Target, a glutaredoxin domain-containing protein from Eubacteriales: MKVIMYGTLICEDCVEALKVLEEKKIDVDFRDFNEKTENIKGFLKYRDELAMFDEIKKENKIGIPCFVLEDETITLDVEEVMKKAECE

Starting antibody Fv: VH: EVQLVESGGGLVQPGGSLRLSCVASGFTFSSYSMNWVRQAPGKGLEWLSYIYKSGGLTYYADSVKGRFTISRDNAKNSMYLQMNSLRAEDTAVYYCVRNQSYTPNQQNTSGLGSWGQGTLVTVSS VL: DIVMTQSPLSLPVTPGEPASISCRSSQSVLLYILDQLDWYLQKPGQSPQLLIYLASKRASGVPDRFSGSGSGTDFTLKISRVEAEDVGVYYCMQNTLPLTFGQGTRLEIK

Predicted complex (target, then binder):
């Protein structure tokens, strides 16, 4: 199973997510904000458009790690990624 | 002040069961992943189990997989280790340990930053 | 599981001398650019305490005489001038799941 993760290695939740995903041998396409601005822009298209980020914005949070699954489901919850991986 | 207090240790026969508890205070418990680590008398440290901050993801060392179950109750600021089918080699001090995944000044940190004082489990006939 | 091997296992030191402890992993502990390697000290009669994380970063309150270095599979903890309070057992640990510790290095004043 392959998953896109938007985030940064400065974010401790992102690093923890990478650890749990790597232990399960999930193929992570890490879109690191520190690597190139296209990764930030790719994330912002979701953050600026989707209602799931409304409370994130009110709380002055970024909304990372952000996962995009193969079925195009978008979640902030690494547990949801893990549940999908159980079907492999 | 971060505090982790283990309890539930004691003497048990081989094949028996024990349930360890860890009560946390001084931090937002539900924001941190937790671990159990043990140390047999006169021996080194052995990681046993990890539980994600929500309680929904768990991992175990091969030495305890299938016999031990980690759990947490975030409403009670508590973590547990259910130990079944105990063996003499399970005799150790058991530590409750918090992952250091965040600091008050938002610096990126990691590692096992807070440890309880431990509870002794003795498995002997 | 990743095996962590420490050297030496016993390290007698005269106060004021430097000390160095080696830790090797059976495979890389690199998570992207982050070396998932920690150092812990267990003083006599105490619980372990974190000294170094991410190979080289000192935990809060750790004196600057402690330094960590290395990358990938080979790591070193150095104490520039050993003090009496540094006595104890030093453990390296790799911080990927499942976590694994080295066997420990006992530092003693001779």
């Amino acid at each position: 199973m392959k998953v896109i993760m938007y985030g940064t290695l400065i974010c401790e939740d992102c690093v923890e997510a990478l650890k749990v995903l790597e232990e399960k041998k999930i193929d992570v396409d890490f879109r690191d904000f520190n690597e190139k601005t296209e990764n930030i822009k790719g994330f912002l298209k979701y953050r600026d458009e989707l209602a799931m980020f409304d409370e994130i914005k009110k709380e002055n949070k970024i909304g990372i790690p952000c996962f995009v699954l193969e079925d195009e489901t978008i979640t902030l919850d690494v547990e949801e990624v893990m549940k999908k991986a159980e079907c492999e | 002040e971060v505090q982790l207090v283990e309890s539930g240790g004691g003497l048990v026969q081989p094949g028996g069961s024990l349930r360890l508890s860890c009560v946390a205070s001084g931090f937002t418990f539900s924001s941190y992943s937790m671990n159990w680590v043990r140390q047999a008398p006169g021996k080194g440290l052995e990681w046993l189990s990890y539980i994600y901050k929500s309680g929904g993801l768990t991992y175990y060392a091969d030495s305890v997989k299938g016999r031990f179950t980690i759990s947490r109750d975030n409403a009670k600021n508590s973590m547990y280790l259910q130990m079944n089918s105990l063996r003499a080699e399970d005799t150790a001090v058991y530590y409750c340990v918090r992952n250091q995944s965040y600091t008050p000044n938002q610096q990126n940190t990691s590692g096992l930053g807070s440890w309880g004082q431990g509870t002794l489990v003795t498995v002997s006939s | 599981d990743i095996v962590m091997t420490q050297s030496p296992l016993s390290l007698p030191v005269t106060p004021g001398e430097p000390a160095s402890i080696s830790c090797r992993s059976s495979q890389s502990v690199l998570l992207y650019i982050l070396d998932q390697l920690d150092w812990y000290l267990q003083k006599p009669g105490q619980s372990p305490q974190l000294l170094i994380y991410l190979a080289s970063k000192r935990a809060s309150g750790v004196p600057d005489r402690f330094s960590g270095s290395g990358s990938g599979t080979d790591f070193t903890l150095k104490i520039s001038r050993v003090e009496a309070e540094d006595v104890g057992v030093y453990y390296c640990m790799q911080n990927t799941l499942p976590l694994t510790f080295g066997q420990g290095t006992r530092l003693e004043i001779k």

The site centred on a helical stretch of the target from Glu12 to Lys24, mixing charged side chains with Val15, Leu18 and Val20. Around it lay the loop residues Leu9 and Ile10, the strand residue Phe30, and a second helix carrying Val78, Glu79 and Met82. Antibody residues, numbered sequentially along each chain, are marked heavy-chain or light-chain; unmarked residues are the target's. All structures and effects were computed, and none was measured by experiment.

## Candidate 1

Predicted affinity after heavy-chain Ser33Lys was reduced. The serine, in CDR-H1, had hydrogen-bonded to Glu16. Lysine lay against that glutamate without forming a salt bridge, and heavy-chain Tyr52 lost contact with Glu16. A short hydroxyl apparently fitted here better than a long, oppositely charged side chain.

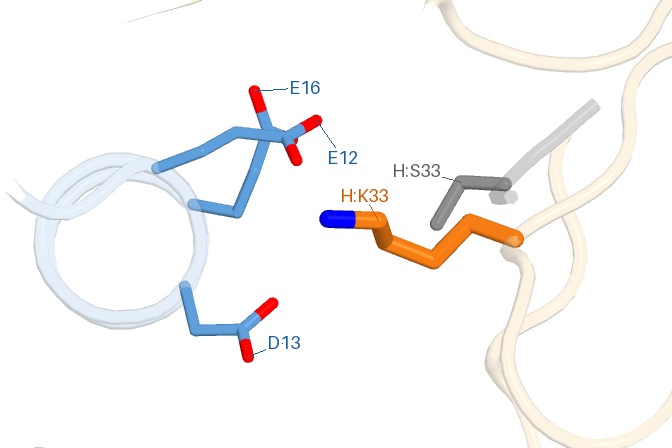
Heavy-chain Ser33Lys near Glu12, Asp13 and Glu16, with the old side chain gray, the new one orange and target residues blue. Only one of the repeated predictions is pictured each time, with dashes for its possible hydrogen bonds; the discussion ignores those that don't recur across predictions.

## Candidate 2

Carrying heavy-chain Gly56Asn, the binder was expected to attach less firmly. The CDR-H2 glycine had only grazed Glu79, whereas asparagine hydrogen-bonded to it. The contacts did not explain the decline, though the loop may have needed glycine's backbone freedom.

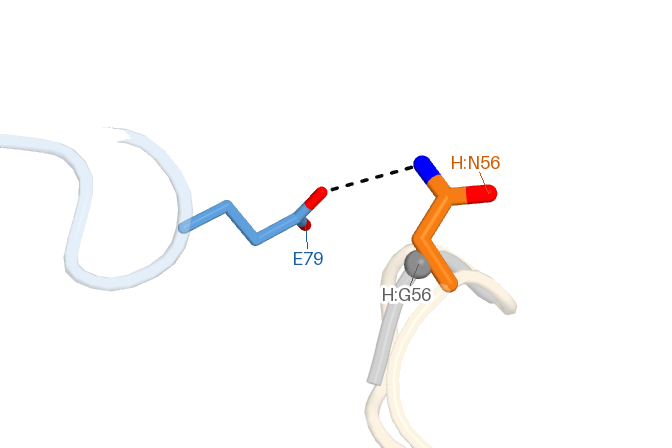
Heavy-chain Gly56Asn beside Glu79.

## Candidate 3

The heavy-chain Tyr52Pro variant was predicted to engage the target far less strongly than the running best. The tyrosine ring had bridged both helices, resting against Glu16, Val78 and Glu79. With proline, the complex could not be modelled reliably. Removing the ring and constraining the CDR-H2 backbone could both have contributed.

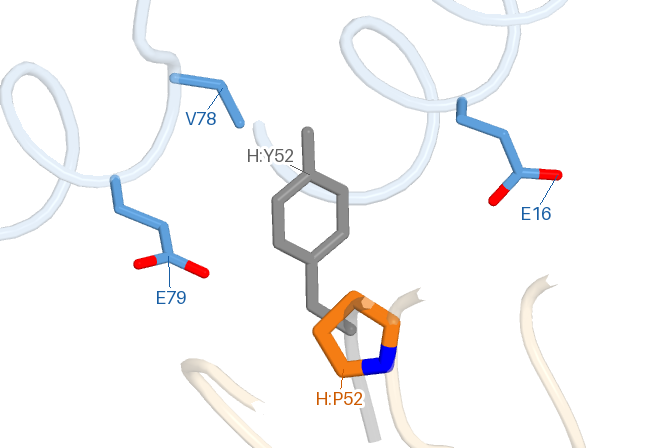
Heavy-chain Tyr52Pro with Glu16, Val78 and Glu79.

## Candidate 4

With light-chain Asn95Asp, the binder was predicted to bind about equally well, and the swap was not kept. This CDR-L3 residue had hydrogen-bonded to Lys19 through both backbone and side chain. Aspartate retained the backbone bond and turned the other into a salt bridge, whose benefit may have been offset by the cost of stripping water from a charge.

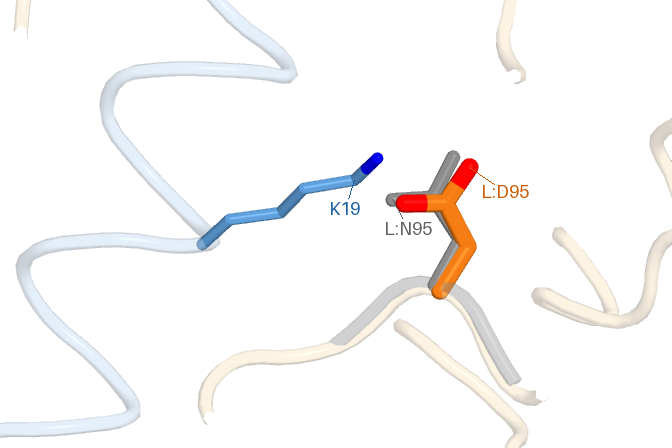
Light-chain Asn95Asp beside Lys19.

## Candidate 5

Computed affinity fell after heavy-chain Tyr52Lys. Lysine formed a salt bridge with Glu16 but gave up Val78 and Glu79. The pose shifted: heavy-chain Ser54 lost its hydrogen bond to Glu79, while light-chain Tyr32 left Leu18 and bonded to Asp32. As with proline, the result suggested that the broad ring between the helices was hard to replace.

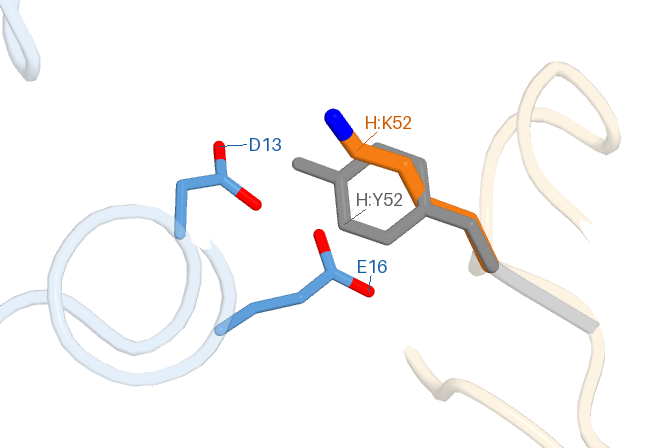
Heavy-chain Tyr52Lys near Asp13 and Glu16, with the old binder laid onto the new pose.

## Candidate 6

A binder carrying heavy-chain Tyr59His was expected to hold the target less firmly. The CDR-H2 tyrosine had covered Val20, Glu23 and Lys24. The smaller histidine reached only Glu23, and its new hydrogen bond there apparently did not repay the lost coverage.

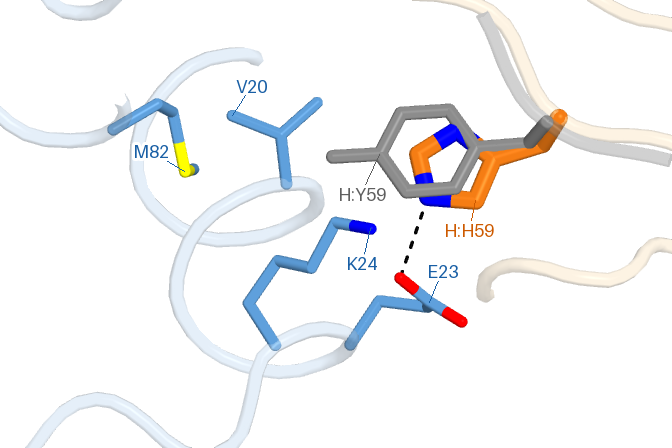
Heavy-chain Tyr59His with Val20, Glu23, Lys24 and Met82.

## Candidate 7

The heavy-chain Asn99Asp variant engaged the target more strongly in the prediction and became the running best. The CDR-H3 asparagine had brushed Glu16, and aspartate put a like charge near it, which is normally unfavorable. Neighboring heavy-chain Gln100 gained contact with Glu12, so the loop may have settled differently, but the contacts offered no clear explanation.

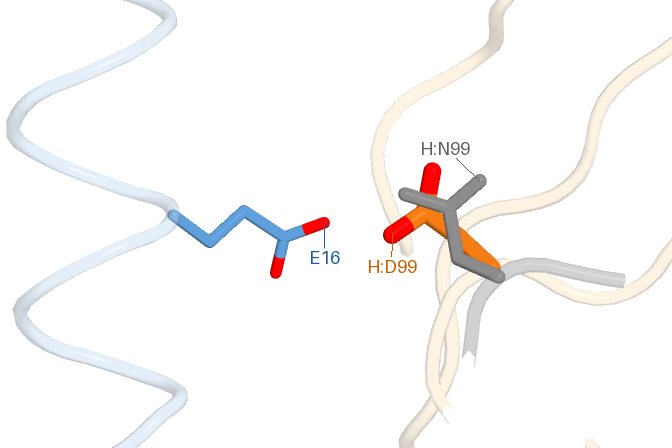
Heavy-chain Asn99Asp beside Glu16.

## Candidate 8

With heavy-chain Lys53Arg + heavy-chain Asp99His + light-chain Asn95Glu, predicted binding was far worse. Arginine preserved the CDR-H2 salt bridge to Asp13. Histidine replaced the recently adopted aspartate and made only marginal contact with Lys19, while heavy-chain Gln100 withdrew from Glu12. Glutamate paired with Lys19 but lacked the asparagine's backbone hydrogen bond. No single swap could be blamed.

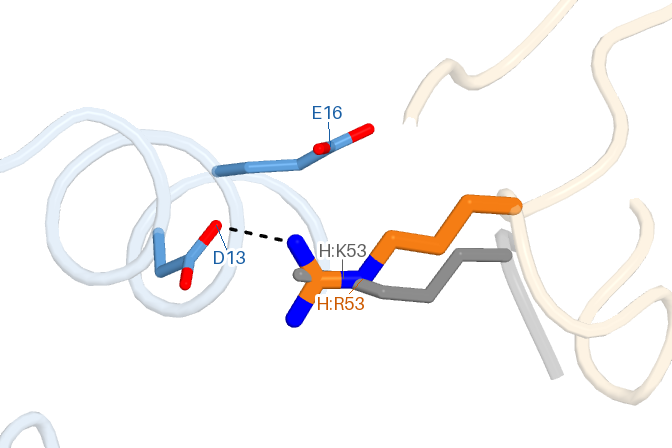
Heavy-chain Lys53Arg near Asp13 and Glu16.

## Candidate 9

Modelled affinity after light-chain Leu97Lys was greatly reduced. The CDR-L3 leucine had rested on Val20 and Glu23, and the lysine variant gave no trustworthy bound structure. Despite the nearby glutamate, this position probably needed nonpolar cover for Val20.

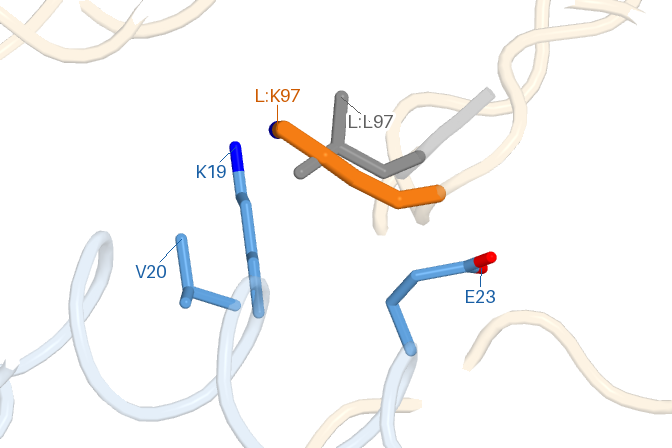
Light-chain Leu97Lys with Lys19, Val20 and Glu23.

## Candidate 10

Carrying heavy-chain Leu57Val + Pro104Leu + Gly111Asp, the binder was predicted to attach more firmly, and all three swaps went forward. In CDR-H2, valine kept the leucine's contacts with Glu79 and Met82. In CDR-H3, position 111 had no lasting contact before or after, but the leucine at 104 reached where proline had not, lying against Leu9 and Ile10 and forming a backbone-to-backbone hydrogen bond with Leu9.

Elsewhere, heavy-chain Asp99 gained a salt bridge to Lys19, and heavy-chain Tyr50 lost its hold on Glu16 and Val20. The new grip on the target's nonpolar loop was a plausible source of the gain, although no variant isolated it.

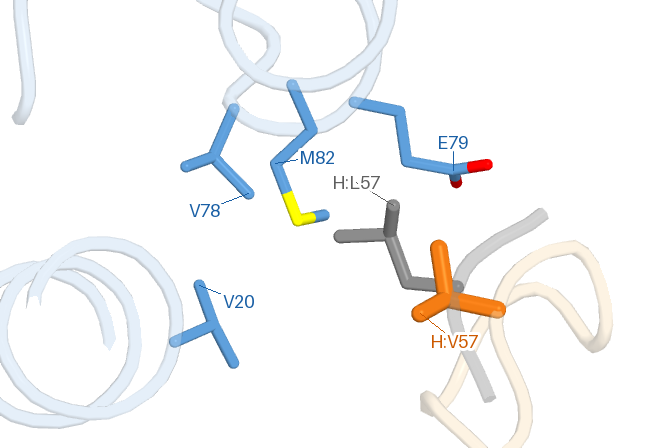
Heavy-chain Leu57Val with Val20, Val78, Glu79 and Met82.

## Candidate 11

The light-chain Pro98Leu variant was computed to engage the target more strongly and became the running best. The CDR-L3 proline had made no persistent contact, whereas leucine leaned on Glu23. Light-chain Asn95 gained a hydrogen bond to Lys19, and light-chain Leu97 moved against that lysine. This closer fit seemed to outweigh heavy-chain Tyr59 losing its Lys24 contact and a hydrogen bond to Glu23.

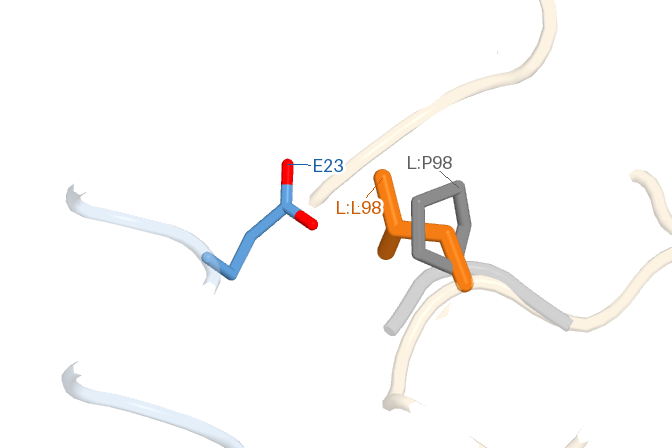
Light-chain Pro98Leu beside Glu23.

## Candidate 12

With heavy-chain Tyr50Ile, the binder was expected to bind worse. By then the CDR-H2 tyrosine only skimmed Val20, and isoleucine made no consistent contact. So small a change hardly explained the result; the ring may have supported neighboring antibody side chains.

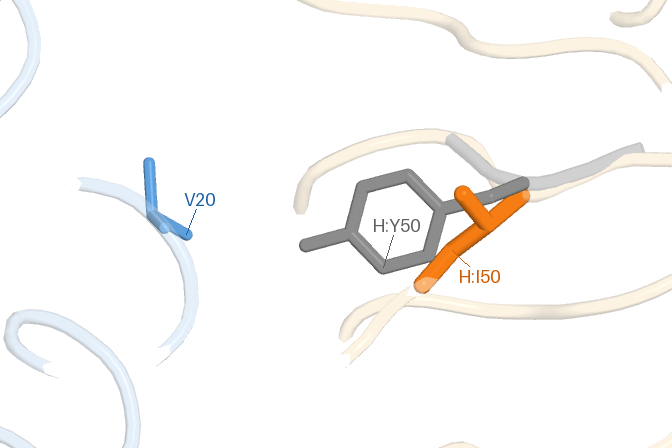
Heavy-chain Tyr50Ile near Val20.

## Candidate 13

Predicted affinity after heavy-chain Val57Tyr was essentially unchanged, and valine stayed. Valine now touched only Met82, while tyrosine also reached Lys24 and Glu79 and hydrogen-bonded to Glu86. However, heavy-chain Tyr52 lost Val78, which may have cancelled the benefit of a wider footprint.

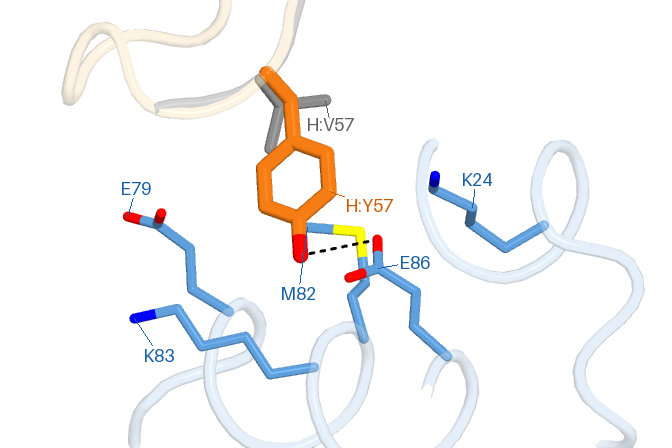
Heavy-chain Val57Tyr with Lys24, Glu79, Met82, Lys83 and Glu86.

## Candidate 14

Carrying light-chain Asn95Gln, the binder was predicted to attach about as firmly, so asparagine remained. The longer amide reproduced both the backbone and side-chain hydrogen bonds to Lys19. Together with the earlier aspartate, this suggested some freedom in length or charge while the backbone bond survived.

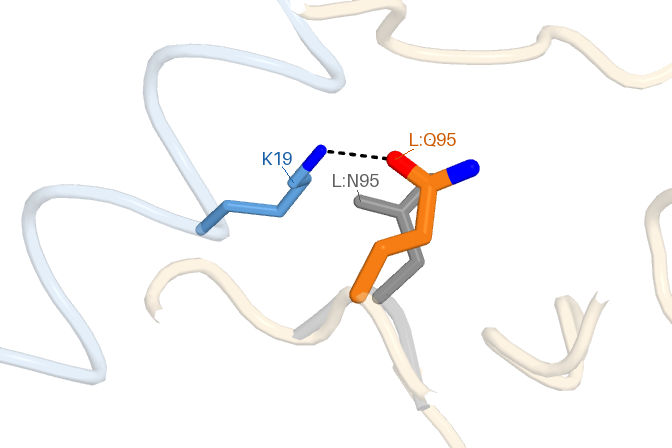
Light-chain Asn95Gln beside Lys19.

## Candidate 15

The heavy-chain Ser101Thr + heavy-chain Tyr102Phe + light-chain Leu34Arg variant engaged the target far less strongly in the model. In CDR-H3, threonine kept the serine's contacts with Val15 and Glu16 and its hydrogen bond to Lys19, and added Glu12. Phenylalanine, like tyrosine, only grazed Val15. In CDR-L1, arginine abandoned the leucine's contacts with Leu9 and Val15. Uncovering that hydrophobic patch was the likeliest cause, though the swaps were not tested separately.

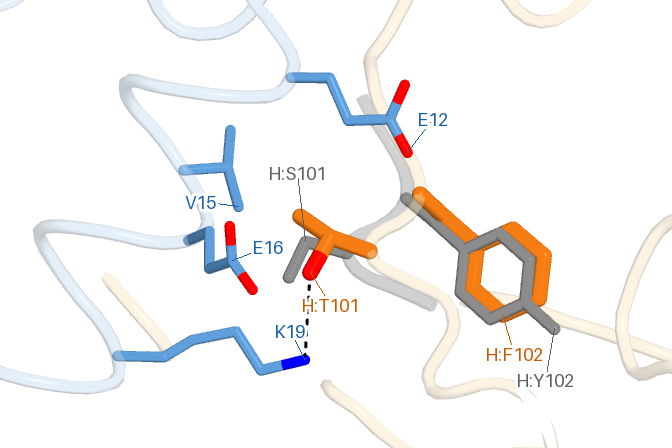
Heavy-chain Ser101Thr + Tyr102Phe with Glu12, Val15, Glu16 and Lys19.

## Candidate 16

With light-chain Leu97Pro, the binder was predicted to bind far worse. Proline still met Lys19 and Glu23 but no longer reached Val20, and light-chain Asn95 lost its backbone hydrogen bond to Lys19. Given the lysine result, the position seemed to need a nonpolar side chain long enough to cover Val20; proline may also have distorted the loop.

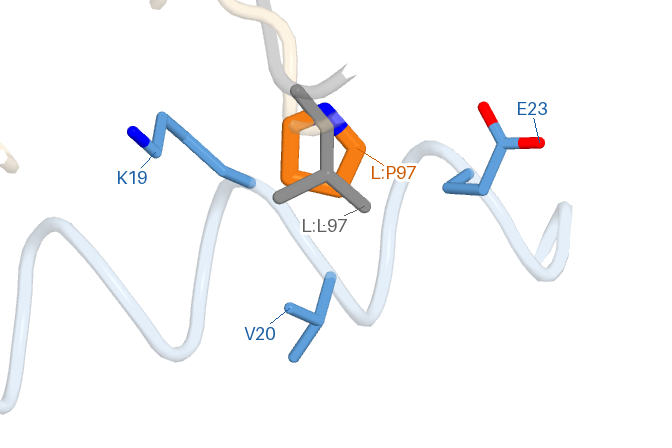
Light-chain Leu97Pro with Lys19, Val20 and Glu23.

## The resulting design

The best design overall was candidate 11: VH: EVQLVESGGGLVQPGGSLRLSCVASGFTFSSYSMNWVRQAPGKGLEWLSYIYKSGGVTYYADSVKGRFTISRDNAKNSMYLQMNSLRAEDTAVYYCVRDQSYTLNQQNTSDLGSWGQGTLVTVSS VL: DIVMTQSPLSLPVTPGEPASISCRSSQSVLLYILDQLDWYLQKPGQSPQLLIYLASKRASGVPDRFSGSGSGTDFTLKISRVEAEDVGVYYCMQNTLLLTFGQGTRLEIK

It carried heavy-chain Leu57Val + Asn99Asp + Pro104Leu + Gly111Asp and light-chain Pro98Leu. Its interface was modelled with confidence, and its predicted binding was far better than that of the starting antibody.

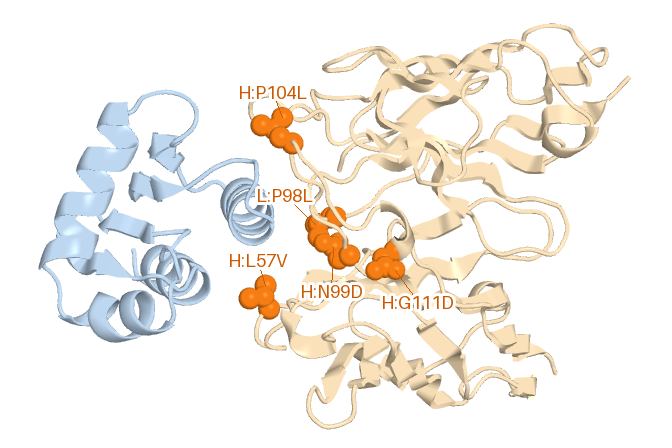
The final complex, with the target pale blue, the binder pale orange and side chains that differ from the start as orange spheres.

## What the target wanted

The predictions favored aromatic rings at heavy-chain 52, spanning the two helices, and at heavy-chain 59 and 50. They favored leucine at light-chain 97 over Val20 and at light-chain 98 against Glu23. Leucines at light-chain 34 and heavy-chain 104 covered the patch of Leu9, Ile10 and Val15, though the evidence for both came from combined swaps.

Among the charged residues, Lys19 was a hub for heavy-chain Asp99, Gln100 and Ser101 and for light-chain 95, where asparagine, aspartate and glutamine served about equally. Glu16 was met by the small hydroxyl of heavy-chain Ser33 and by heavy-chain Lys53, which also paired with Asp13. Heavy-chain Ser54 bonded to Glu79, and position 57 accepted valine or tyrosine against Met82.

The predictions disfavored lysine at heavy-chain 33 or 52 and light-chain 97, despite the acidic surroundings, as well as proline at heavy-chain 52 or light-chain 97 and asparagine in place of heavy-chain Gly56. A new hydrogen bond or salt bridge did not by itself ensure better predicted binding, least of all when it cost close nonpolar contact.